The target is a PqqD family protein from Sphingobacteriaceae.

Target sequence: MLNITSKIIRNSDKFLSSSLGNEIVMMNTTNGTYIGLNEVSSNIWNYLENERTVGEIIDLLLNDYDVSRENCEPQTVECLEKMEKQGIIVVL

Starting binder: MKVKEFLKKVLEILEKNKPKTVEELIELAKEIHKNGSFVYIGIDDGPSEKMYIAVEEYYKSLGYDVKLEDFSKEEKKYLMIIFIAYLLLEELKQ

In silico complex, binder last:
């Protein structure tokens, strides 16, 4: 289970990606799954150009969007869990 | 088979078969991507309107009049997969 100190990196070697506007499209090169990231999920992916903790990702989202921490935290964790399930990120 | 060759093959099969209708196009995509999947990840559910417009313009350029709102979730999945394959292949050309 992810918590605010969990360290996250991209699993870039397994995915081919391209951008369309503020959204990212990807393909898992191992199993052929196609993935679309909406604008917010694409921002999380962009924050992960470098290793980040979950807490850092939340702080970046709170800085970029007008949302409460109470609403942002559970949604961010849910998004990261979906990304981990698809293998596009790795929890260290 | 390398990912680039797979993506090229997908688009070449569509060009060679030249499906006459969007429904035939979707059936061909299903055959190419048997057991394939498309996953959309985000805080809200589904692609943006800008993404849908881009998809519709892509198909219009191929001669298909696609309005994504007219299609089921599964049908949209296959229309999205073809477009994503096109975008990824364009990314590899650089």
């Amino acid at each position: 289970m992810l918590n605010i100190t969990s360290k996250i990196i991209r699993n870039s070697d397994k995915f081919l990606s391209s951008s369309l506007g503020n959204e990212i499209v990807m393909m898992n090169t191992t199993n052929g799954t196609y993935i679309g990231l909406n604008e917010v999920s694409s921002n999380i992916w962009n924050y992960l150009e470098n290793e980040r903790t979950v807490g850092e990702i939340i702080d970046l989202l709170l800085n970029d969007y007008d949302v409460s921490r109470e609403n942002c935290e559970p949604q961010t964790v849910e998004c990261l869990e979906k990304m981990e399930k698809q293998g596009i990120i790795v929890v260290l | 088979m390398k990912v680039k060759e797979f993506l090229k093959k997908v688009l070449e099969i569509l060009e060679k078969n030249k499906p006459k209708t969007v429904e035939e196009l979707i059936e061909l995509a299903k055959e190419i991507h048997k057991n394939g999947s498309f996953v959309y990840i985000g805080i809200d559910d589904g692609p943006s309107e800008k993404m849908y417009i881009a998809v519709e313009e892509y198909y219009k350029s191929l001669g298909y009049d696609v309005k994504l709102e007219d299609f089921s979730k599964e049908e949209k999945k296959y229309l999205m997969i073809i477009f994503i394959a096109y975008l990824l292949l364009e990314e590899l050309k650089q």

Every structure and effect on binding here is a computed prediction, not a measurement.

The first step was L88Y, in the binder's fourth helix, where leucine rested on the target's Leu16, Ser17, Ser18 and Met27. With it in place, predicted binding was weaker than for the parent, the starting design. Tyrosine added hydrogen bonds to the target's backbone, but the binder's Leu87, Glu91 and Leu92 lost packing. The bulky ring may have crowded its neighbors away.

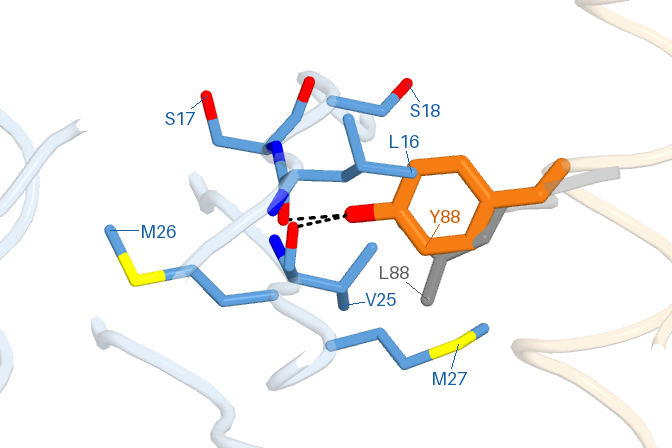
L88Y by the target's Leu16, Ser17, Ser18 and Met27, with the old side chain gray, the new one orange and target residues blue. The close-ups each come from a single predicted structure, whose polar contacts are dashed; only those that persist from model to model count as bonds in the text.

Next came L7Q+M51Q. Leu7, in the first helix, grazed the target's Leu16, Met27 and Tyr34, while Met51, in the third, lay against its Leu20 and Glu23. This variant was predicted to be a far weaker binder than the parent. The model could not place it confidently. Either polar glutamine might have disrupted hydrophobic packing.

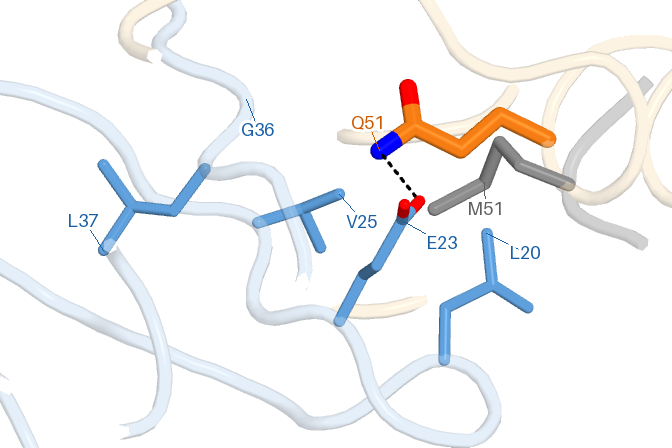
M51Q near the target's Leu20 and Glu23.

L88S put a small polar residue in place of the leucine on the target's Leu16, Ser17, Ser18 and Met27. By the model's reckoning, it bound far more weakly than the parent. Serine only brushed Leu16 and Met27, probably leaving a greasy patch underfilled.

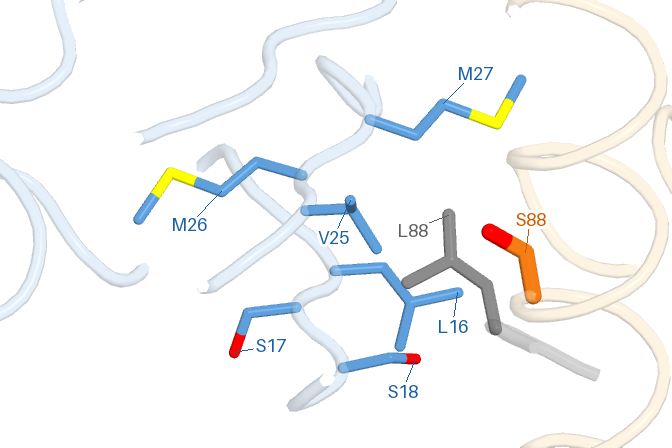
L88S by the target's Leu16, Ser18 and Met27.

I41L+L88Y revisited that leucine and also changed Ile41, on the binder's first strand. Ile41 packed against the target's Ile35, Leu37, Lys82, Met83 and Gln86, and made backbone hydrogen bonds to its Gly36, Asn38 and Ser41. Engagement was expected to be severely impaired. No reliable pose emerged. Since L88Y alone had cost less, isoleucine's strand-friendly, beta-branched shape may have mattered.

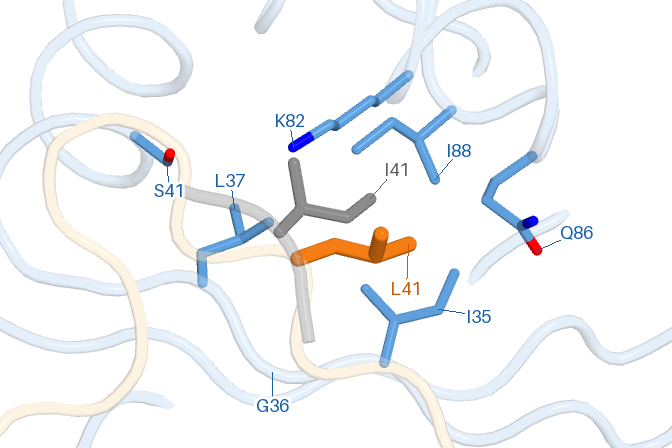
I41L, laid onto the parent's pose, among the target's Ile35, Leu37 and Lys82.

S37K replaced a serine on the same strand that hydrogen-bonded to the target's Thr33 and paired backbones with its Tyr34. The predicted verdict was stabilizing for binding, and this became the parent. Lysine kept the pairing and packed on Thr33, so its long aliphatic stem may have been worth more than serine's hydrogen bond.

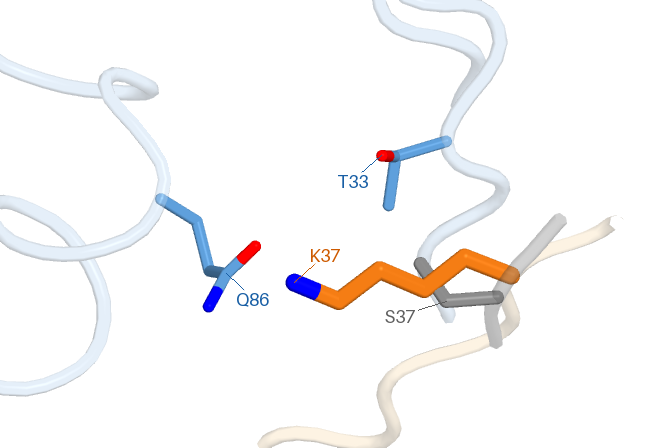
S37K near the target's Thr33 and Gln86.

In V3T+K50Q+E91I, the outgoing Val3 touched the target's Thr29, Lys50 skimmed its Gly21, and Glu91 hydrogen-bonded to its Ser18. The binder bearing these changes was modelled to engage less tightly than the parent. The first two positions kept their contacts, while isoleucine packed on Ser18 with no means of hydrogen bonding. That loss was one possible cause.

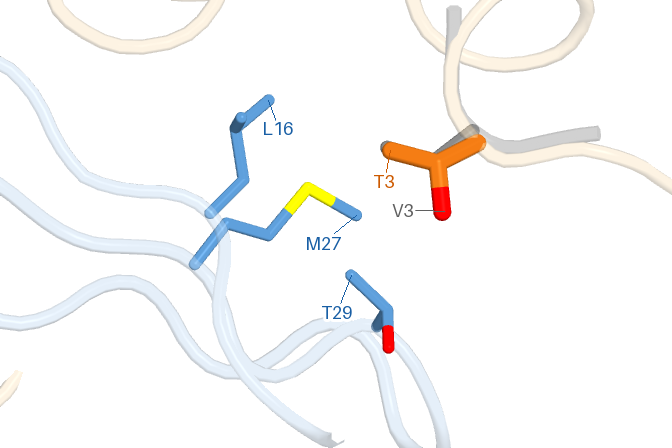
V3T near the target's Leu16, Met27 and Thr29.

V3L+L88F+E91A again changed the valine on the target's Thr29 and the glutamate on its Ser18, along with Leu88, whose contacts now included the target's Val25 and Met26. With all three in place, computed binding was weaker. Leu3 reached the target's Met27 and Phe88 kept leucine's partners, but Ala91 lost contact. The binder's Leu87 and Leu92 also let go, echoing the crowding suspected with tyrosine.

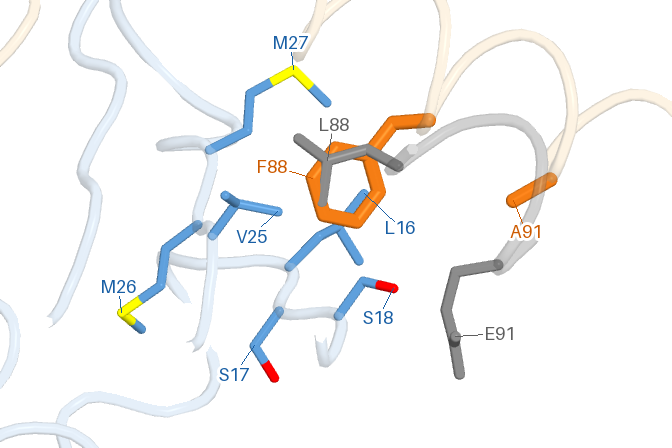
L88F+E91A by the target's Leu16, Ser18, Val25 and Met27.

The following step was E69K+I81M. Glu69 sat in a loop without steady target contact, and Ile81, in the fourth helix, leaned on the target's Tyr34. The variant was predicted to be a much stronger binder and became the parent. Met81 stayed on Tyr34, which gained packing from the binder's Ala85 and a hydrogen bond from its His33. Flexible methionine may have let the helices settle around the ring, though Lys69 could have contributed without touching the target.

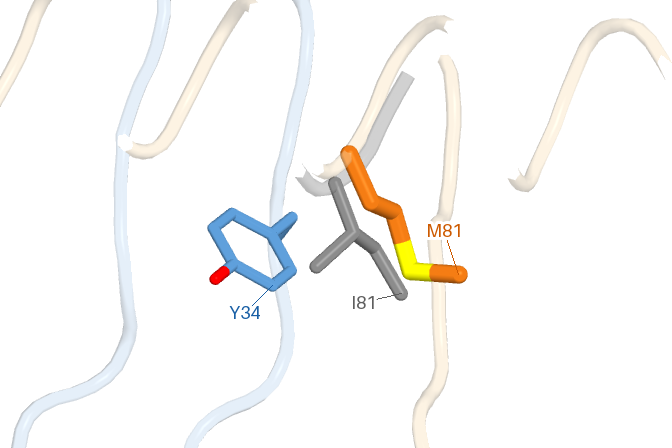
I81M beside the target's Tyr34.

E91K reversed the charge of the residue hydrogen-bonded to the target's Ser18. The model reckoned it about as good a binder as the parent, which stayed. Lysine packed on Ser18 and bonded to the target's Ser17 backbone, suggesting that hydrogen bonding mattered more here than charge.

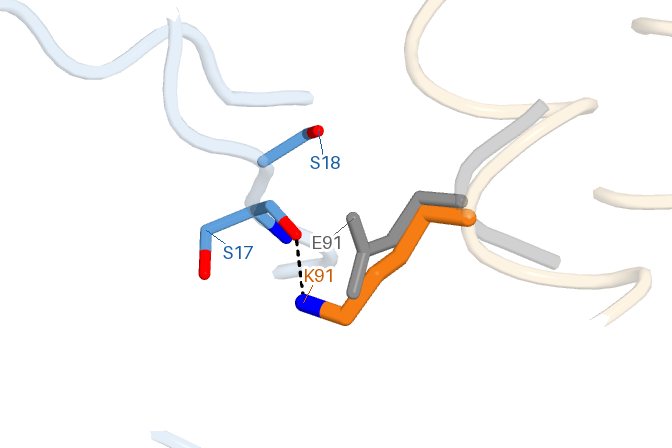
E91K by the target's Ser17 and Ser18.

F83M changed a fourth-helix phenylalanine that had touched the target's Leu20 in the starting design. Engagement was expected to be impaired. Methionine also reached Leu20, and the binder's Lys50 gained a salt bridge to the target's Glu39, but its Tyr40 lost a hydrogen bond to the target's Asn38 backbone. The ring may have helped brace the binder.

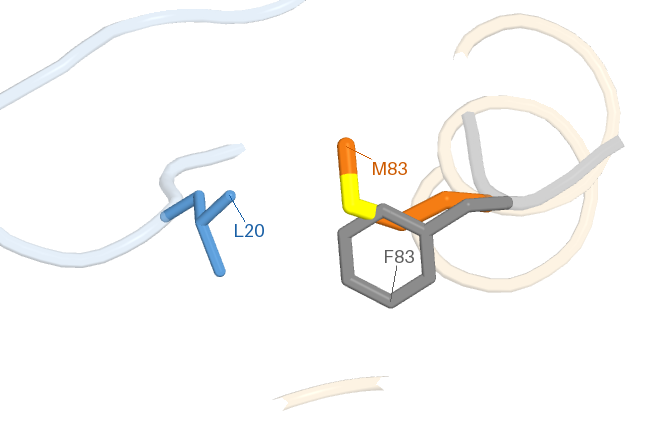
F83M beside the target's Leu20.

I53K changed a third-helix residue with no steady target contact. The computed verdict was neutral, and the parent stayed. Lysine made no lasting contact either, which probably explained the indifference.

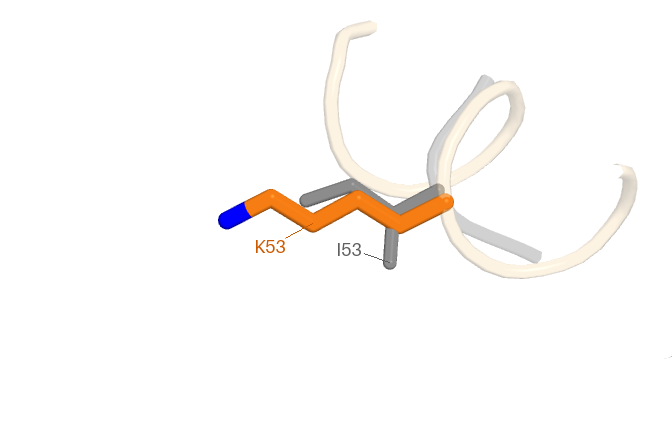
I53K, with no target residue close enough to draw.

H33F+G36H+E91K changed the second-helix histidine bonded to the target's Tyr34, a loop glycine without steady contact, and the glutamate on the target's Ser18. This binder was predicted to engage less tightly than the parent. His36 bonded to the target's Gly32 backbone, but Phe33 could only pack on Tyr34, and the binder's Phe6 and Leu7 left the target's Met27. With E91K neutral alone, the lost hydrogen bond at position 33 was a plausible cause.

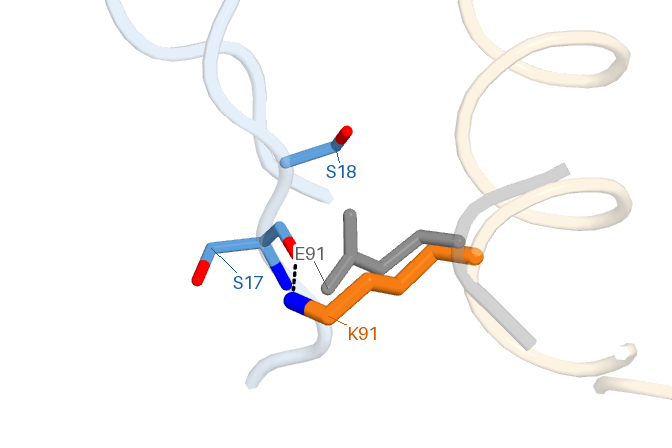
E91K near the target's Ser17 and Ser18.

K37D+F83L changed the lysine lying on the target's Thr33 and the phenylalanine near its Leu20. With both in place, predicted binding was far weaker. Aspartate kept the backbone pairing but lost Thr33, while leucine touched Leu20. Aspartate's poor fit in strands, the missing ring, or both could have been responsible.

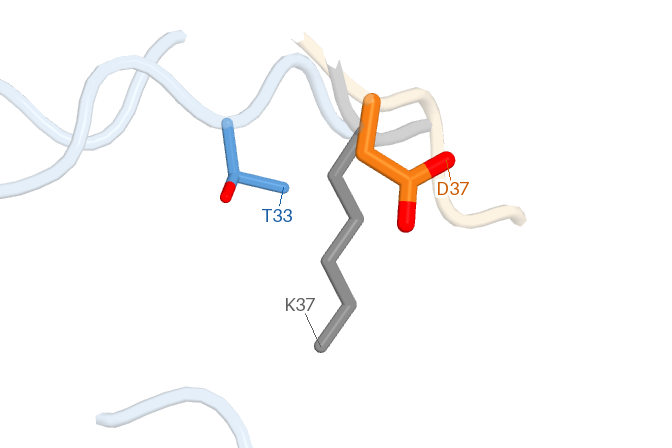
K37D beside the target's Thr33.

I84M changed a fourth-helix residue packed on the target's Val25 and Tyr34. The variant was computed to be neither stronger nor weaker, so the parent stayed. Methionine kept both contacts, apparently an adequate hydrophobic substitute.

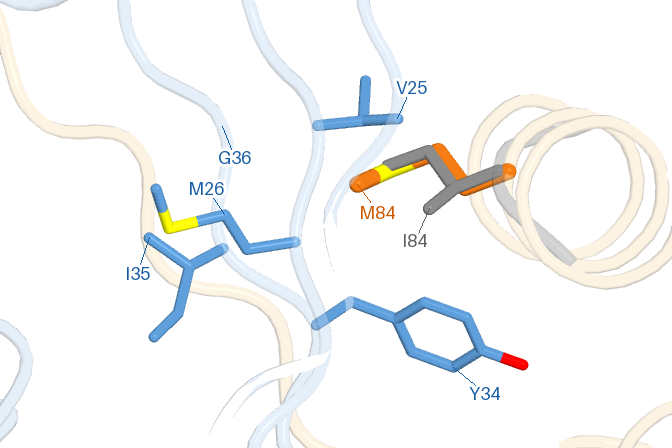
I84M by the target's Val25 and Tyr34.

Then came V39P+I41A+A54V. Val39 paired backbones with the target's Tyr34 and Gly36, Ile41 nestled among its Ile35, Leu37, Lys82 and Met83, and Ala54 touched its Leu20. By the model's reckoning, this was a far weaker binder. It had no dependable pose. Proline lacks the backbone NH for strand pairing and alanine fills little space, though no single change could be blamed.

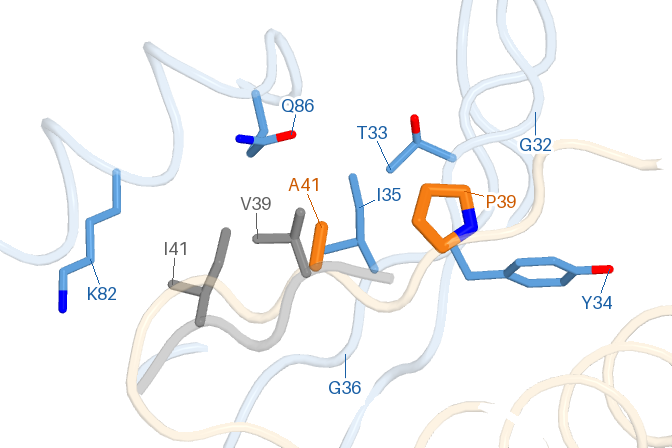
V39P+I41A, laid onto the parent's pose, by the target's Tyr34, Ile35 and Gly36.

F38L+L87A+L92I changed residues resting on the target's Tyr34, Val25 and Leu16, respectively. Engagement was expected to be preserved, and the parent stayed. Leu38 touched the target's Tyr34 and Ile35, Ala87 its Leu20, and Ile92 its Leu16. These positions seemed to tolerate some hydrophobic reshaping.

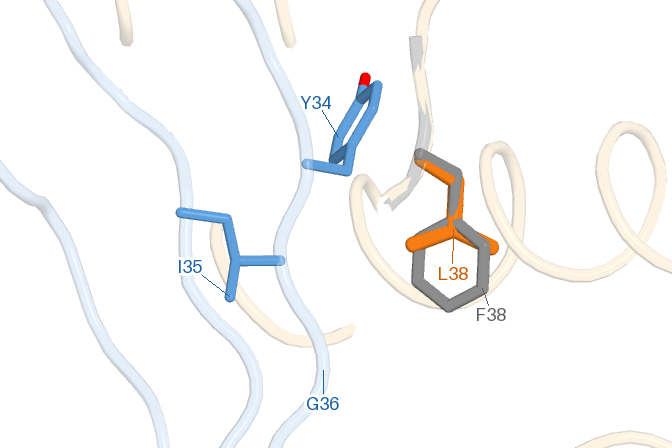
F38L by the target's Tyr34 and Ile35.

L7M+V39K changed the leucine on the target's Met27 and the valine paired with its Tyr34 and Gly36. The predicted verdict was destabilizing. The pose shifted: Met7 touched Tyr34, while Lys39 lost Gly36 and took over the contacts of the binder's Lys37. The strand appeared to have slipped out of register, perhaps for want of valine's compact packing.

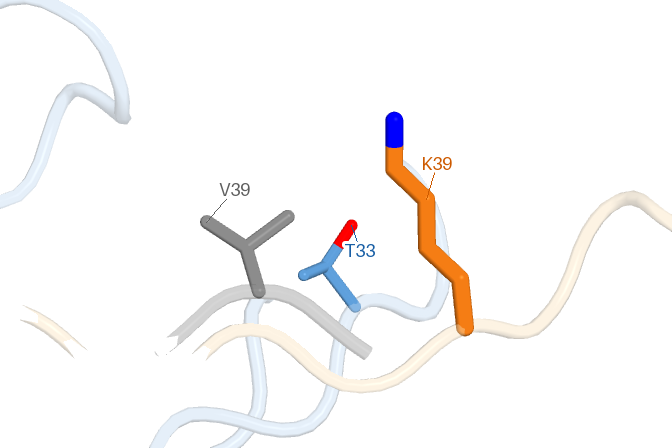
V39K near the target's Thr33, with the old binder laid onto the new pose.

In G36H+Y40W+K73R, neither Gly36 nor Lys73 had steady target contact, while Tyr40 lay over the target's Gly36, Leu37 and Asn38 and bonded to the Asn38 backbone. The binder bearing them was modelled to engage more tightly than the parent and replaced it. Tryptophan gave up that bond but reached the target's Glu23, and the binder's Asp45 now bonded to Asn38. His36 again bonded to the target's Gly32 backbone, while Arg73 made no steady contact. Broader coverage may have helped, though no change was isolated.

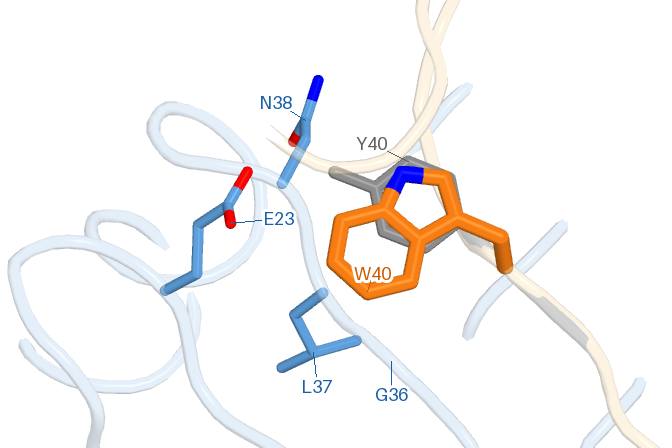
Y40W by the target's Glu23, Gly36, Leu37 and Asn38.

That design was the best overall, carrying G36H+S37K+Y40W+E69K+K73R+I81M. It had a confidently modelled interface and was predicted to bind far better than the start.

Final binder: MKVKEFLKKVLEILEKNKPKTVEELIELAKEIHKNHKFVWIGIDDGPSEKMYIAVEEYYKSLGYDVKLKDFSREEKKYLMMIFIAYLLLEELKQ

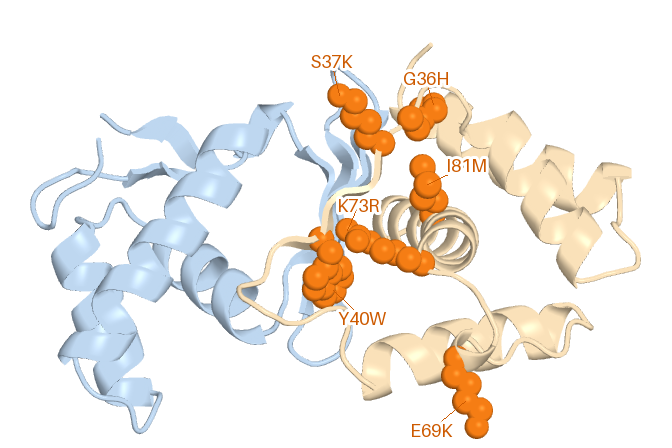
The final complex, with the target pale blue, the binder pale orange and side chains that differ from the start as orange spheres.

The predictions favor a binder that lays a strand along the target's Tyr34 to Asn38. On that binder strand, they favor lysine at 37, beta-branched Val39 and Ile41, and a large aromatic at 40. Around the target's Tyr34, they favor hydrogen-bonding His33 and hydrophobic residues at 81 and 84, with methionine at 81 in the best designs.

Over the target's Leu16, Val25 and Met27, the preferred fit is leucine at binder position 88, with a long hydrogen-bonding side chain at 91 for the target's Ser17 or Ser18. Phe83 and Met51, near the target's Leu20, look worth keeping. The predictions argue against rings or serine at 88 and, less surely because those changes came in groups, against proline, aspartate or lost beta-branching in the strand and polar replacements at 7 and 51.